Antibody variants against the anti-ECF sigma factor ChrR

The starting design is an antibody Fv that sits against strands and neighbouring loops of the bacterial anti-ECF sigma factor ChrR. All structures and binding outcomes here are predictions, with no affinity measurements behind them. Residues are numbered sequentially along each chain, not by an antibody scheme.

Target sequence: MTEIVWKRLEDVTPQYVTEGISVCLLWQGKSNSQAMVVEIAPGAKWNGIDSHDDNSEEIFVISGIFNDGLRDYPAGTFIHHPIGSSHIPQSMTGCKLFIFYPAKLSK

Starting design: VH: QVQLVESGGGVVRPGRSLRLSCAASGFTFSSYDMNWVRQAPGKGLEWVAYIFAKGGTSYYRDSVKGRFTISRDDSKNTLYLQMNSLRTEDTAVYYCARMYGSIKLKDFYDSYVDVWGLGTTVTVSS VL: DIVMTQSPLSLSVTPGEPASISCRSSQSSGDNDIYLFVDWYLQKPGHSPQLLIYLTSKRYSGVPDRFSGSGSGTEYTLKISRVEAEDVGVYYCMQELMHRITFGQGTKLEIK

Here is the predicted structure of the unmutated complex.
Amino acid sequence: MTEIVWKRLEDVTPQYVTEGISVCLLWQGKSNSQAMVVEIAPGAKWNGIDSHDDNSEEIFVISGIFNDGLRDYPAGTFIHHPIGSSHIPQSMTGCKLFIFYPAKLSK
Amino acid sequence: QVQLVESGGGVVRPGRSLRLSCAASGFTFSSYDMNWVRQAPGKGLEWVAYIFAKGGTSYYRDSVKGRFTISRDDSKNTLYLQMNSLRTEDTAVYYCARMYGSIKLKDFYDSYVDVWGLGTTVTVSS
Amino acid sequence: DIVMTQSPLSLSVTPGEPASISCRSSQSSGDNDIYLFVDWYLQKPGHSPQLLIYLTSKRYSGVPDRFSGSGSGTEYTLKISRVEAEDVGVYYCMQELMHRITFGQGTKLEIK
Repeated sequence: MTEIVWKRLEDVTPQYVTEGISVCLLWQGKSNSQAMVVEIAPGAKWNGIDSHDDNSEEIFVISGIFNDGLRDYPAGTFIHHPIGSSHIPQSMTGCKLFIFYPAKLSK
Repeated sequence: QVQLVESGGGVVRPGRSLRLSCAASGFTFSSYDMNWVRQAPGKGLEWVAYIFAKGGTSYYRDSVKGRFTISRDDSKNTLYLQMNSLRTEDTAVYYCARMYGSIKLKDFYDSYVDVWGLGTTVTVSS
Repeated sequence: DIVMTQSPLSLSVTPGEPASISCRSSQSSGDNDIYLFVDWYLQKPGHSPQLLIYLTSKRYSGVPDRFSGSGSGTEYTLKISRVEAEDVGVYYCMQELMHRITFGQGTKLEIK
């Protein structure tokens, strides 16, 4: 019953969520899953602390250097942020990320 | 206690300028997006302008764009609205309003106005 | 910009009876993967507005459980299961898209 969903990034209107950070929502899945592309402008920083209370966060750095508040991750890096973790997404150089939030299965 | 208190309203003639201030207390002002919302006498609520936390990008309703400037001074916990070239249709009570944004990148669209100021009255008449 | 259309614009209710206010958005939630929510505000006579319902259906802190919100797509509803005298005022629906905010026209609720 589930159909293939596909989307070109250029067809998605970016939404700025704080100064210098934009999101293109690619997919809103069932069970609270999401997929997006995030662009962080040079010197931009998440306003506050980004916490992962319900879902893990799977990040692939498409371009630039991403910093989660702990270390720098260059392009081509995969990062898994587990449930219960929190971070401050930022970038001195600017970066582009693919982010996927897998579904959290009820117990 | 979270509080927003506006000031700077008054009676002015068309074409003149006013600057509104909103003093914030009881929260970390620099962490919140902020709005101005107005209400003409006997009328409904009308959004005027939006500013990102930390003095960033601003958005305006079309009828005020180019005439009004929203700004903030995070060191003073104060939001401003500079209103130039005032018109009679700008007559309203002006509210400062705090935008509670999502603290998570997931569900980034989870934001809403949660705190309103007391309002300050601007009357533009000849 | 989104246009929010409230109905009715005026409502007169006997205390203890239910009330329902509708809000219709010109932008359907979910279209083009843009997910939208409606917030509801009450402005009591002589006061600033106050938040009642956020994210379409969540009650703000301190709001009585006789208030509920629902809806999806273009149609949204605020319900009061049993109206009380303190509920008098003007109710506004609100939607935000890309940091631009639109209010409905307001619905004045009075007691018969």

Heavy-chain CDR-H3 supplies much of the interface. Its Leu105 lies against target Val38 and Trp46, and its Phe108 covers target Gln15, Val17, Val23 and Leu25. Between them, heavy-chain Lys106 reaches a more polar area around target Asn32, Gln34, Asn55 and Tyr101. In CDR-H2, heavy-chain Phe52 rests on target Tyr16, Thr18 and Glu19. Light-chain CDR-L1 meets target Lys7, Leu25 and Gln28, while CDR-L3 runs along target Thr13, Gln15 and Tyr16.

Variant 1. Heavy-chain Ile103Phe + Leu105His is expected to be a much weaker binder than the start. The original residues make backbone hydrogen bonds to target Trp46 and Asp50, respectively, and the leucine side chain has hydrophobic partners. The variant cannot be placed reliably, so its contacts are unknown. A polar histidine may suit those partners poorly, or the phenylalanine may crowd the loop, but the two effects cannot be separated.

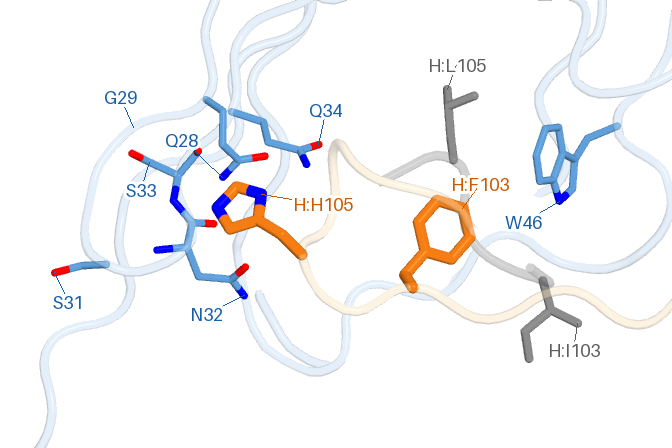
Heavy-chain Ile103Phe + Leu105His is overlaid on the earlier pose near target Asn32, Gln34 and Trp46, with old side chains gray, new ones orange and target residues blue. Dashes in these pictures mark polar contacts in a single prediction; the text counts only contacts that most of the models share.

Variant 2. With heavy-chain Phe108Leu, the design is expected to be a weaker binder. The phenylalanine spans the largely hydrophobic patch around target Val17, Val23 and Leu25. No dependable pose emerges for the leucine, but a reasonable inference is that being hydrophobic is not enough here and the patch needs a broad ring to cover it.

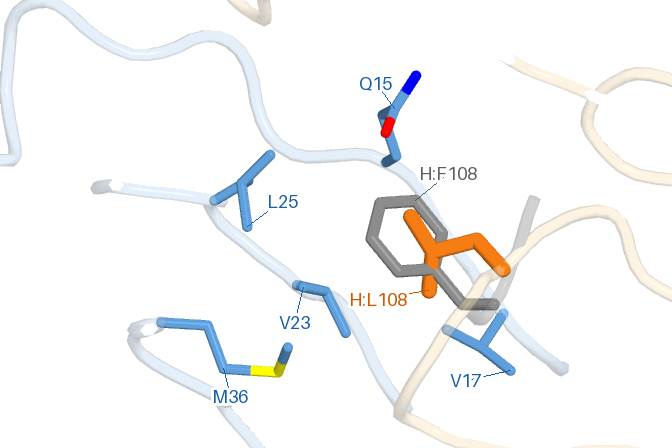
Heavy-chain Phe108Leu is shown with target Gln15, Val17, Val23, Leu25 and Met36.

Variant 3. Heavy-chain Ala53Tyr is expected to give a weaker binder. This CDR-H2 alanine only grazes target Asn47. There may be no room for a large ring in its place, although the variant's position on the target is too uncertain to confirm a clash.

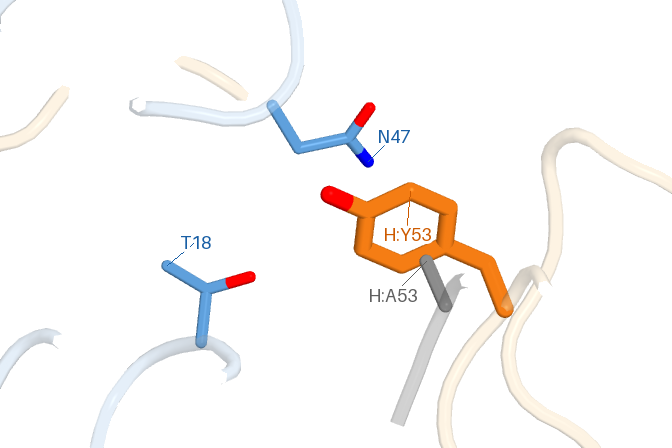
Heavy-chain Ala53Tyr appears beside target Thr18 and Asn47.

Variant 4. For heavy-chain Ser102Val + light-chain Asp33Gln, the expectation is a weaker binder. The serine just brushes target Trp46, whereas the aspartate forms a salt bridge with target Lys7. Neutral glutamine cannot keep that charge pair, and a branched valine could alter the shape of CDR-H3. Without a trustworthy model of the complex, either explanation remains open.

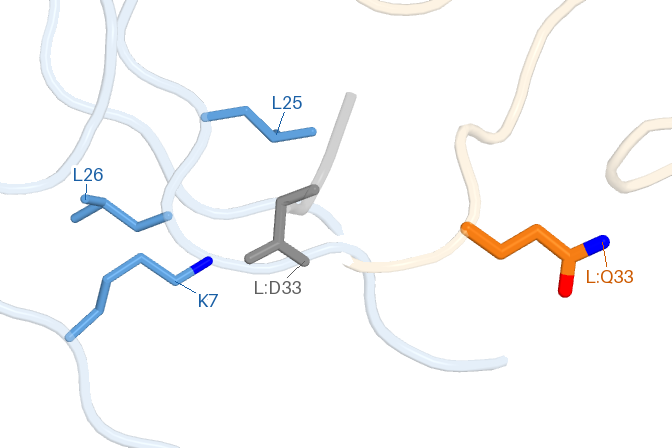
Light-chain Asp33Gln is superimposed on the earlier pose near target Lys7, Leu25 and Leu26.

Variant 5. Heavy-chain Phe52Val is expected to be a weaker binder. The original ring lies across target Tyr16, Thr18 and Glu19. Valine is probably too short to cover that stretch, though this rests on the starting contacts alone because the variant does not dock convincingly.

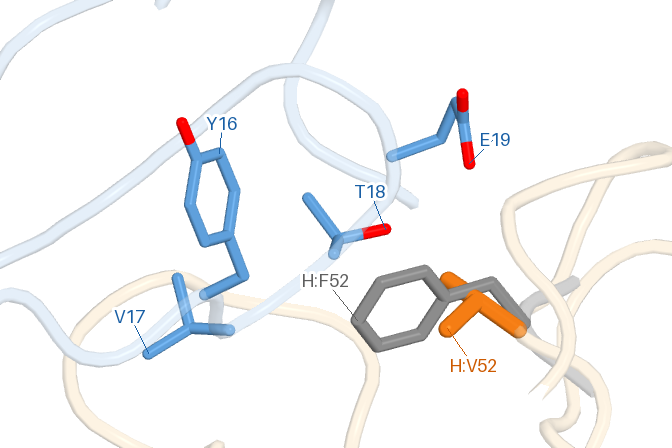
Heavy-chain Phe52Val is laid onto the earlier pose beside target Tyr16, Thr18 and Glu19.

Variant 6. Combining heavy-chain Phe52Gln + Lys54Thr + Leu105Asn is expected to make a much weaker binder. All three original side chains pack against the target, the lysine at Asn47. The new arrangement is unresolved. Making two separate hydrophobic contact residues polar plausibly costs a good deal, but no single mutation can take the blame.

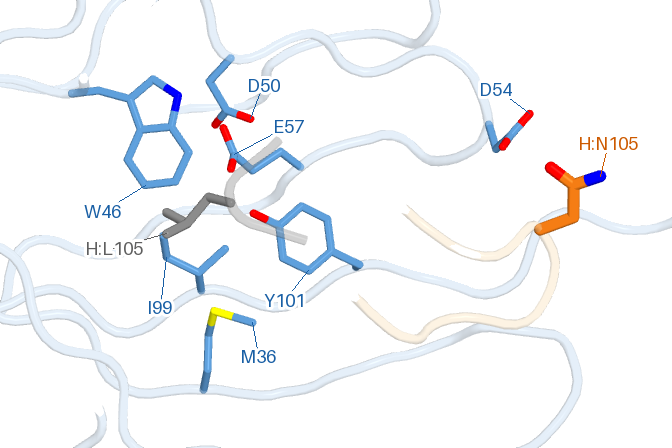
Heavy-chain Leu105Asn is overlaid on the earlier pose among target Met36, Trp46, Asp50 and Tyr101.

Variant 7. Heavy-chain Tyr59Glu + Tyr109Phe is expected to be a weaker binder, leaving the start as the best design so far. Heavy-chain Tyr59 has only marginal contact with target Tyr16, while Tyr109 hydrogen-bonds to target Gln28 and Gln34. Phenylalanine lacks the hydroxyl for such bonds, which may explain the drop. The pose is uncertain, however, and the added charge could also matter.

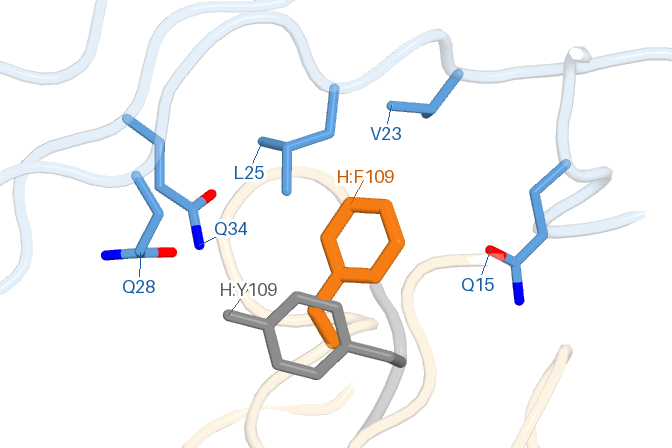
Heavy-chain Tyr109Phe is drawn with target Leu25, Gln28 and Gln34.

Variant 8. Heavy-chain Lys106Glu is expected to be a much stronger binder and becomes the best design so far. The lysine hydrogen-bonds to target Asn32. Glutamate gives that up but stays against target Tyr101, adding a backbone hydrogen bond to target Gln34, a hydrogen bond to target Asn55 and a salt bridge with target Lys104. Light-chain Tyr35 also gains packing and a hydrogen bond at target Gln34. The likely lesson is that an acid fits this polar site better than a positive charge near a target lysine, even though the original residue looks well engaged.

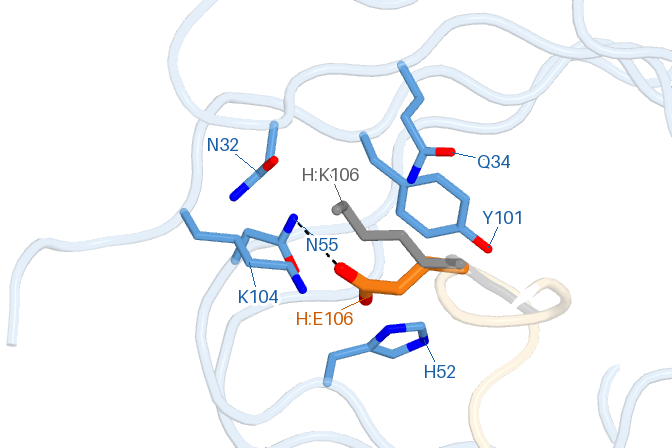
Heavy-chain Lys106Glu is shown among target Asn32, Gln34, Asn55, Tyr101 and Lys104.

Variant 9. Adding light-chain His99Met to that design is expected to yield a weaker binder, so the histidine stays. Its hydrogen bond to the backbone of target Tyr16 gives way to simple packing on the same residue. Light-chain Met98 also loses contact with target Gln15, while light-chain Tyr35 gains a hydrogen bond to target Gln28. Apparently the new contacts do not repay what CDR-L3 gives up.

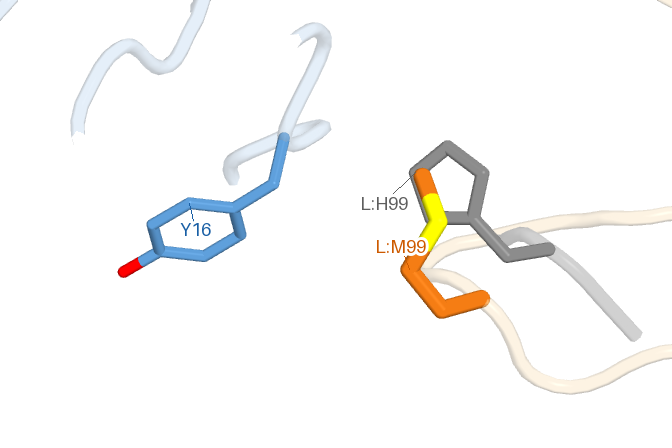
Light-chain His99Met appears next to target Tyr16.

Variant 10. Heavy-chain Ile103Thr + Ser111Arg is expected to be a stronger binder, and both mutations carry forward. Threonine keeps the backbone hydrogen bond to target Trp46 and adds a bond to the backbone of target Ile49. The arginine lightly touches target Val17, where serine has no consistent contact. A hydroxyl on a similarly branched side chain seems well suited to this target loop, though neither mutation is tested alone.

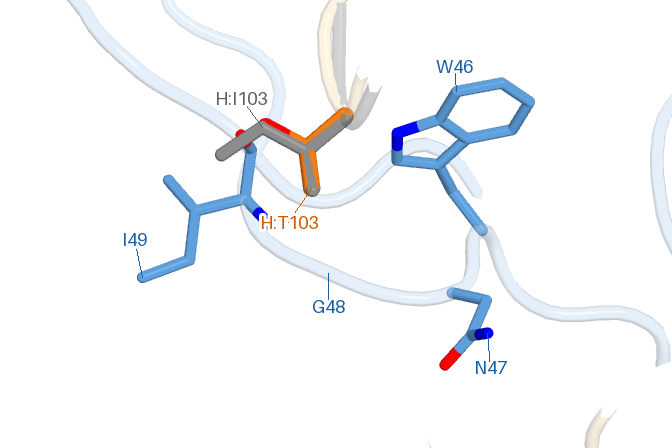
Heavy-chain Ile103Thr is drawn beside target Trp46, Asn47, Gly48 and Ile49.

Variant 11. With heavy-chain Leu105Trp, a much weaker binder than variant 10 is expected. Tryptophan reaches into a hydrophobic pocket lined by target Ile21, Val38, Ile40, Trp46, Pro89 and Ile99, and hydrogen-bonds to target Tyr101. However, the leucine's backbone bond to target Asp50 disappears. Heavy-chain Glu106 trades its bond to target Asn55 for one to Tyr101 and sits near the like charges of target Asp50 and Glu57. Light-chain Tyr35 also loses its bond to target Gln34. The bulky ring seems to fill the pocket at the price of displacing its neighbours.

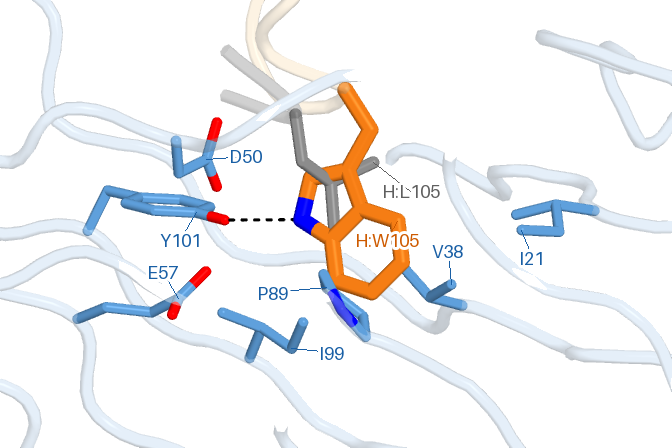
Heavy-chain Leu105Trp is shown with target Ile21, Val38, Asp50, Glu57, Pro89, Ile99 and Tyr101.

Variant 12. Heavy-chain Phe108Trp + light-chain Tyr35Leu is expected to bind about as well as the best design so far and is not kept. Tryptophan retains the phenylalanine's partners, adds target Leu25 and hydrogen-bonds to target Gln34. The leucine keeps target Leu25 and makes a backbone bond to target Gln15, but lacks the tyrosine's contacts with target Gln28 and Gln34. Salt bridges around CDR-H3 also rearrange. A gain at one position may be cancelling a loss at the other.

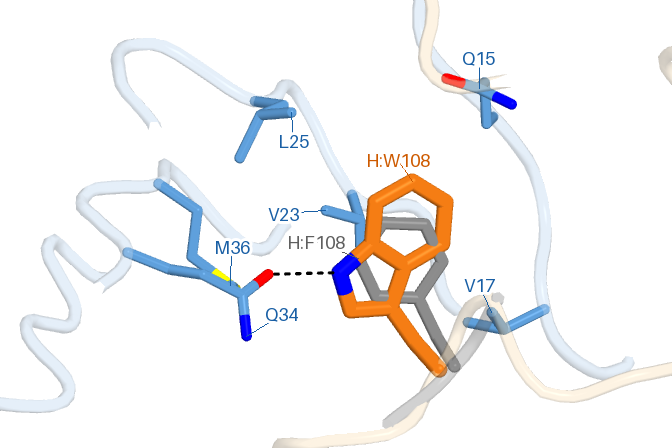
Heavy-chain Phe108Trp appears among target Val17, Val23, Leu25, Gln34 and Met36.

Variant 13. Heavy-chain Glu106Tyr + Phe108Tyr is expected to be a weaker binder. The new Tyr106 packs against target Asn32, Gln34, Tyr101 and Lys104 and bonds to the Asn32 backbone, but loses the hydrogen bond to target Asn55. The salt bridge from heavy-chain Asp107 to target Lys104 also goes. Since heavy-chain Tyr108 keeps the phenylalanine's partners, losing the glutamate looks the likelier cause, although a hydroxyl on the hydrophobic patch could contribute.

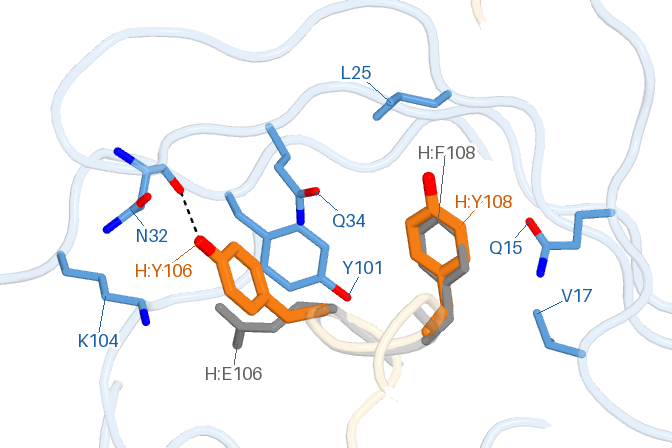
Heavy-chain Glu106Tyr + Phe108Tyr is drawn with target Val17, Leu25, Asn32, Gln34, Tyr101 and Lys104.

Variant 14. Heavy-chain Phe52Arg is expected to produce a much weaker binder. Arginine keeps only target Thr18, dropping the ring's contacts with target Tyr16 and Glu19. Heavy-chain Thr57 loses its backbone bond to target Glu19, light-chain His99 its bond to target Tyr16, and heavy-chain Phe108 its contact with target Met36. Together with the valine result, this suggests that the ring helps seat both chains on this stretch.

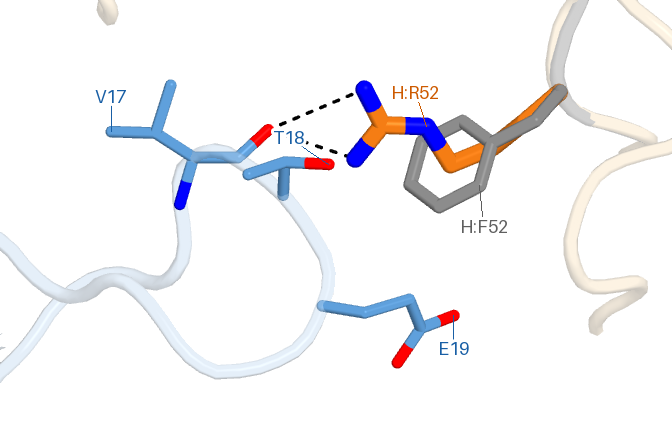
Heavy-chain Phe52Arg is shown near target Val17, Thr18 and Glu19, with the old binder laid onto the new pose.

Variant 15. Heavy-chain Leu105Phe + light-chain Asn32Asp + light-chain Asp33Met is expected to be a comparable binder, so variant 10 remains the best design so far. Unlike tryptophan, phenylalanine preserves the backbone bond to target Asp50 while extending its packing, here to target Val17, Ile21, Val23 and Val38. Light-chain position 32 loses its backbone bond to target Gln28, and position 33 leaves target Lys7 for target Leu25 through Gln28. The extra packing brings no net benefit, perhaps because the lost contacts offset it.

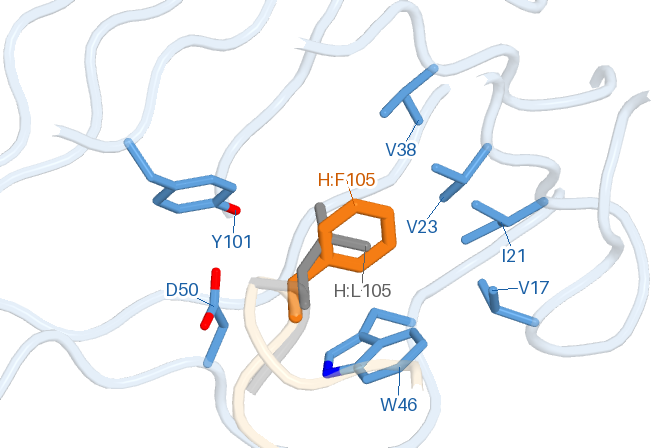
Heavy-chain Leu105Phe appears with target Val17, Ile21, Val23, Val38, Trp46 and Asp50.

Variant 16. Heavy-chain Phe108Trp + light-chain Met98Asn + light-chain His99Met is expected to be a stronger binder, and all three mutations are kept. Tryptophan again adds target Leu25 and a hydrogen bond to target Gln34. Light-chain Asn98 replaces packing along target Thr13 to Gln15 with hydrogen bonds to the backbone of target Pro14 and Tyr16, while light-chain Met99 rests against Tyr16. His99Met alone is unfavorable in variant 9, so the asparagine may compensate by taking over the histidine's backbone bond. The gain can only be credited to the combination.

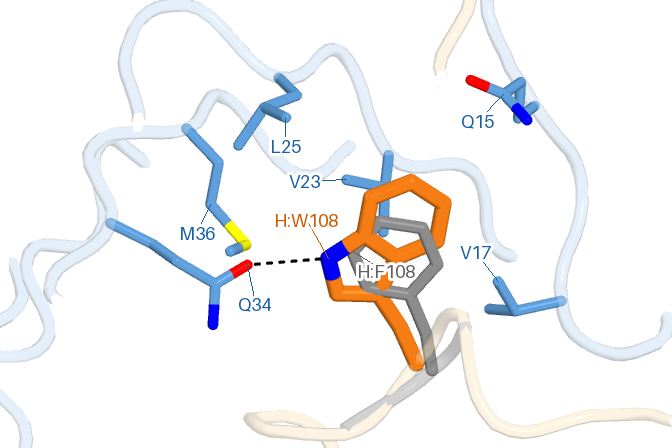
Heavy-chain Phe108Trp is shown against target Gln15, Val17, Val23, Leu25, Gln34 and Met36.

Variant 16 is the best overall and is expected to be a much stronger binder than the start, with a confidently modelled interface. It carries heavy-chain Ile103Thr + Lys106Glu + Phe108Trp + Ser111Arg and light-chain Met98Asn + His99Met.

Final design: VH: QVQLVESGGGVVRPGRSLRLSCAASGFTFSSYDMNWVRQAPGKGLEWVAYIFAKGGTSYYRDSVKGRFTISRDDSKNTLYLQMNSLRTEDTAVYYCARMYGSTKLEDWYDRYVDVWGLGTTVTVSS VL: DIVMTQSPLSLSVTPGEPASISCRSSQSSGDNDIYLFVDWYLQKPGHSPQLLIYLTSKRYSGVPDRFSGSGSGTEYTLKISRVEAEDVGVYYCMQELNMRITFGQGTKLEIK

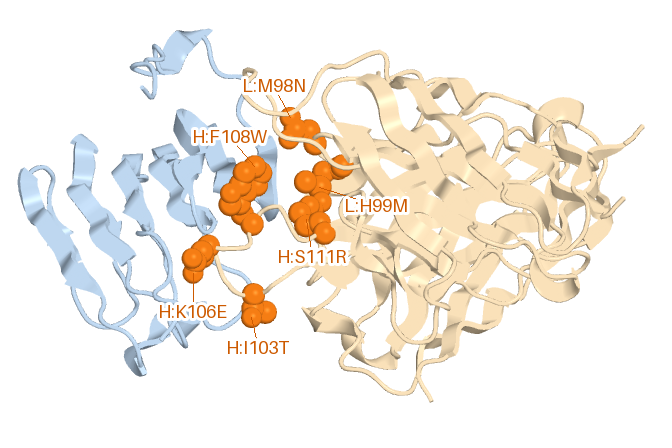
The whole final complex shows the target in pale blue and the binder in pale orange, with side chains that differ from the start as orange spheres.

Against this target, the predictions favor a CDR-H3 with an acid between two hydrophobic anchors. Glutamate at heavy-chain 106 has the clearest support. It still bonds to target Gln34 and Asn55 in the final model, although its salt bridge does not persist. Heavy-chain 108 does best with phenylalanine or tryptophan over target Val17, Val23 and Leu25. Heavy-chain 105 suits leucine, or possibly phenylalanine, with the backbone bond to target Asp50 intact.

Around that core, the predictions favor phenylalanine at heavy-chain 52 and a polar side chain at light-chain 98 or 99 that can bond to the backbone of target Tyr16. Heavy-chain Thr103 and Arg111 are supported as a pair. The models argue against shrinking the rings at heavy-chain 52 and 108, arginine at 52, tyrosine at 53, and tryptophan or, less certainly, polar residues at 105. They also disfavor extra packing that comes at the expense of neighbouring hydrogen bonds.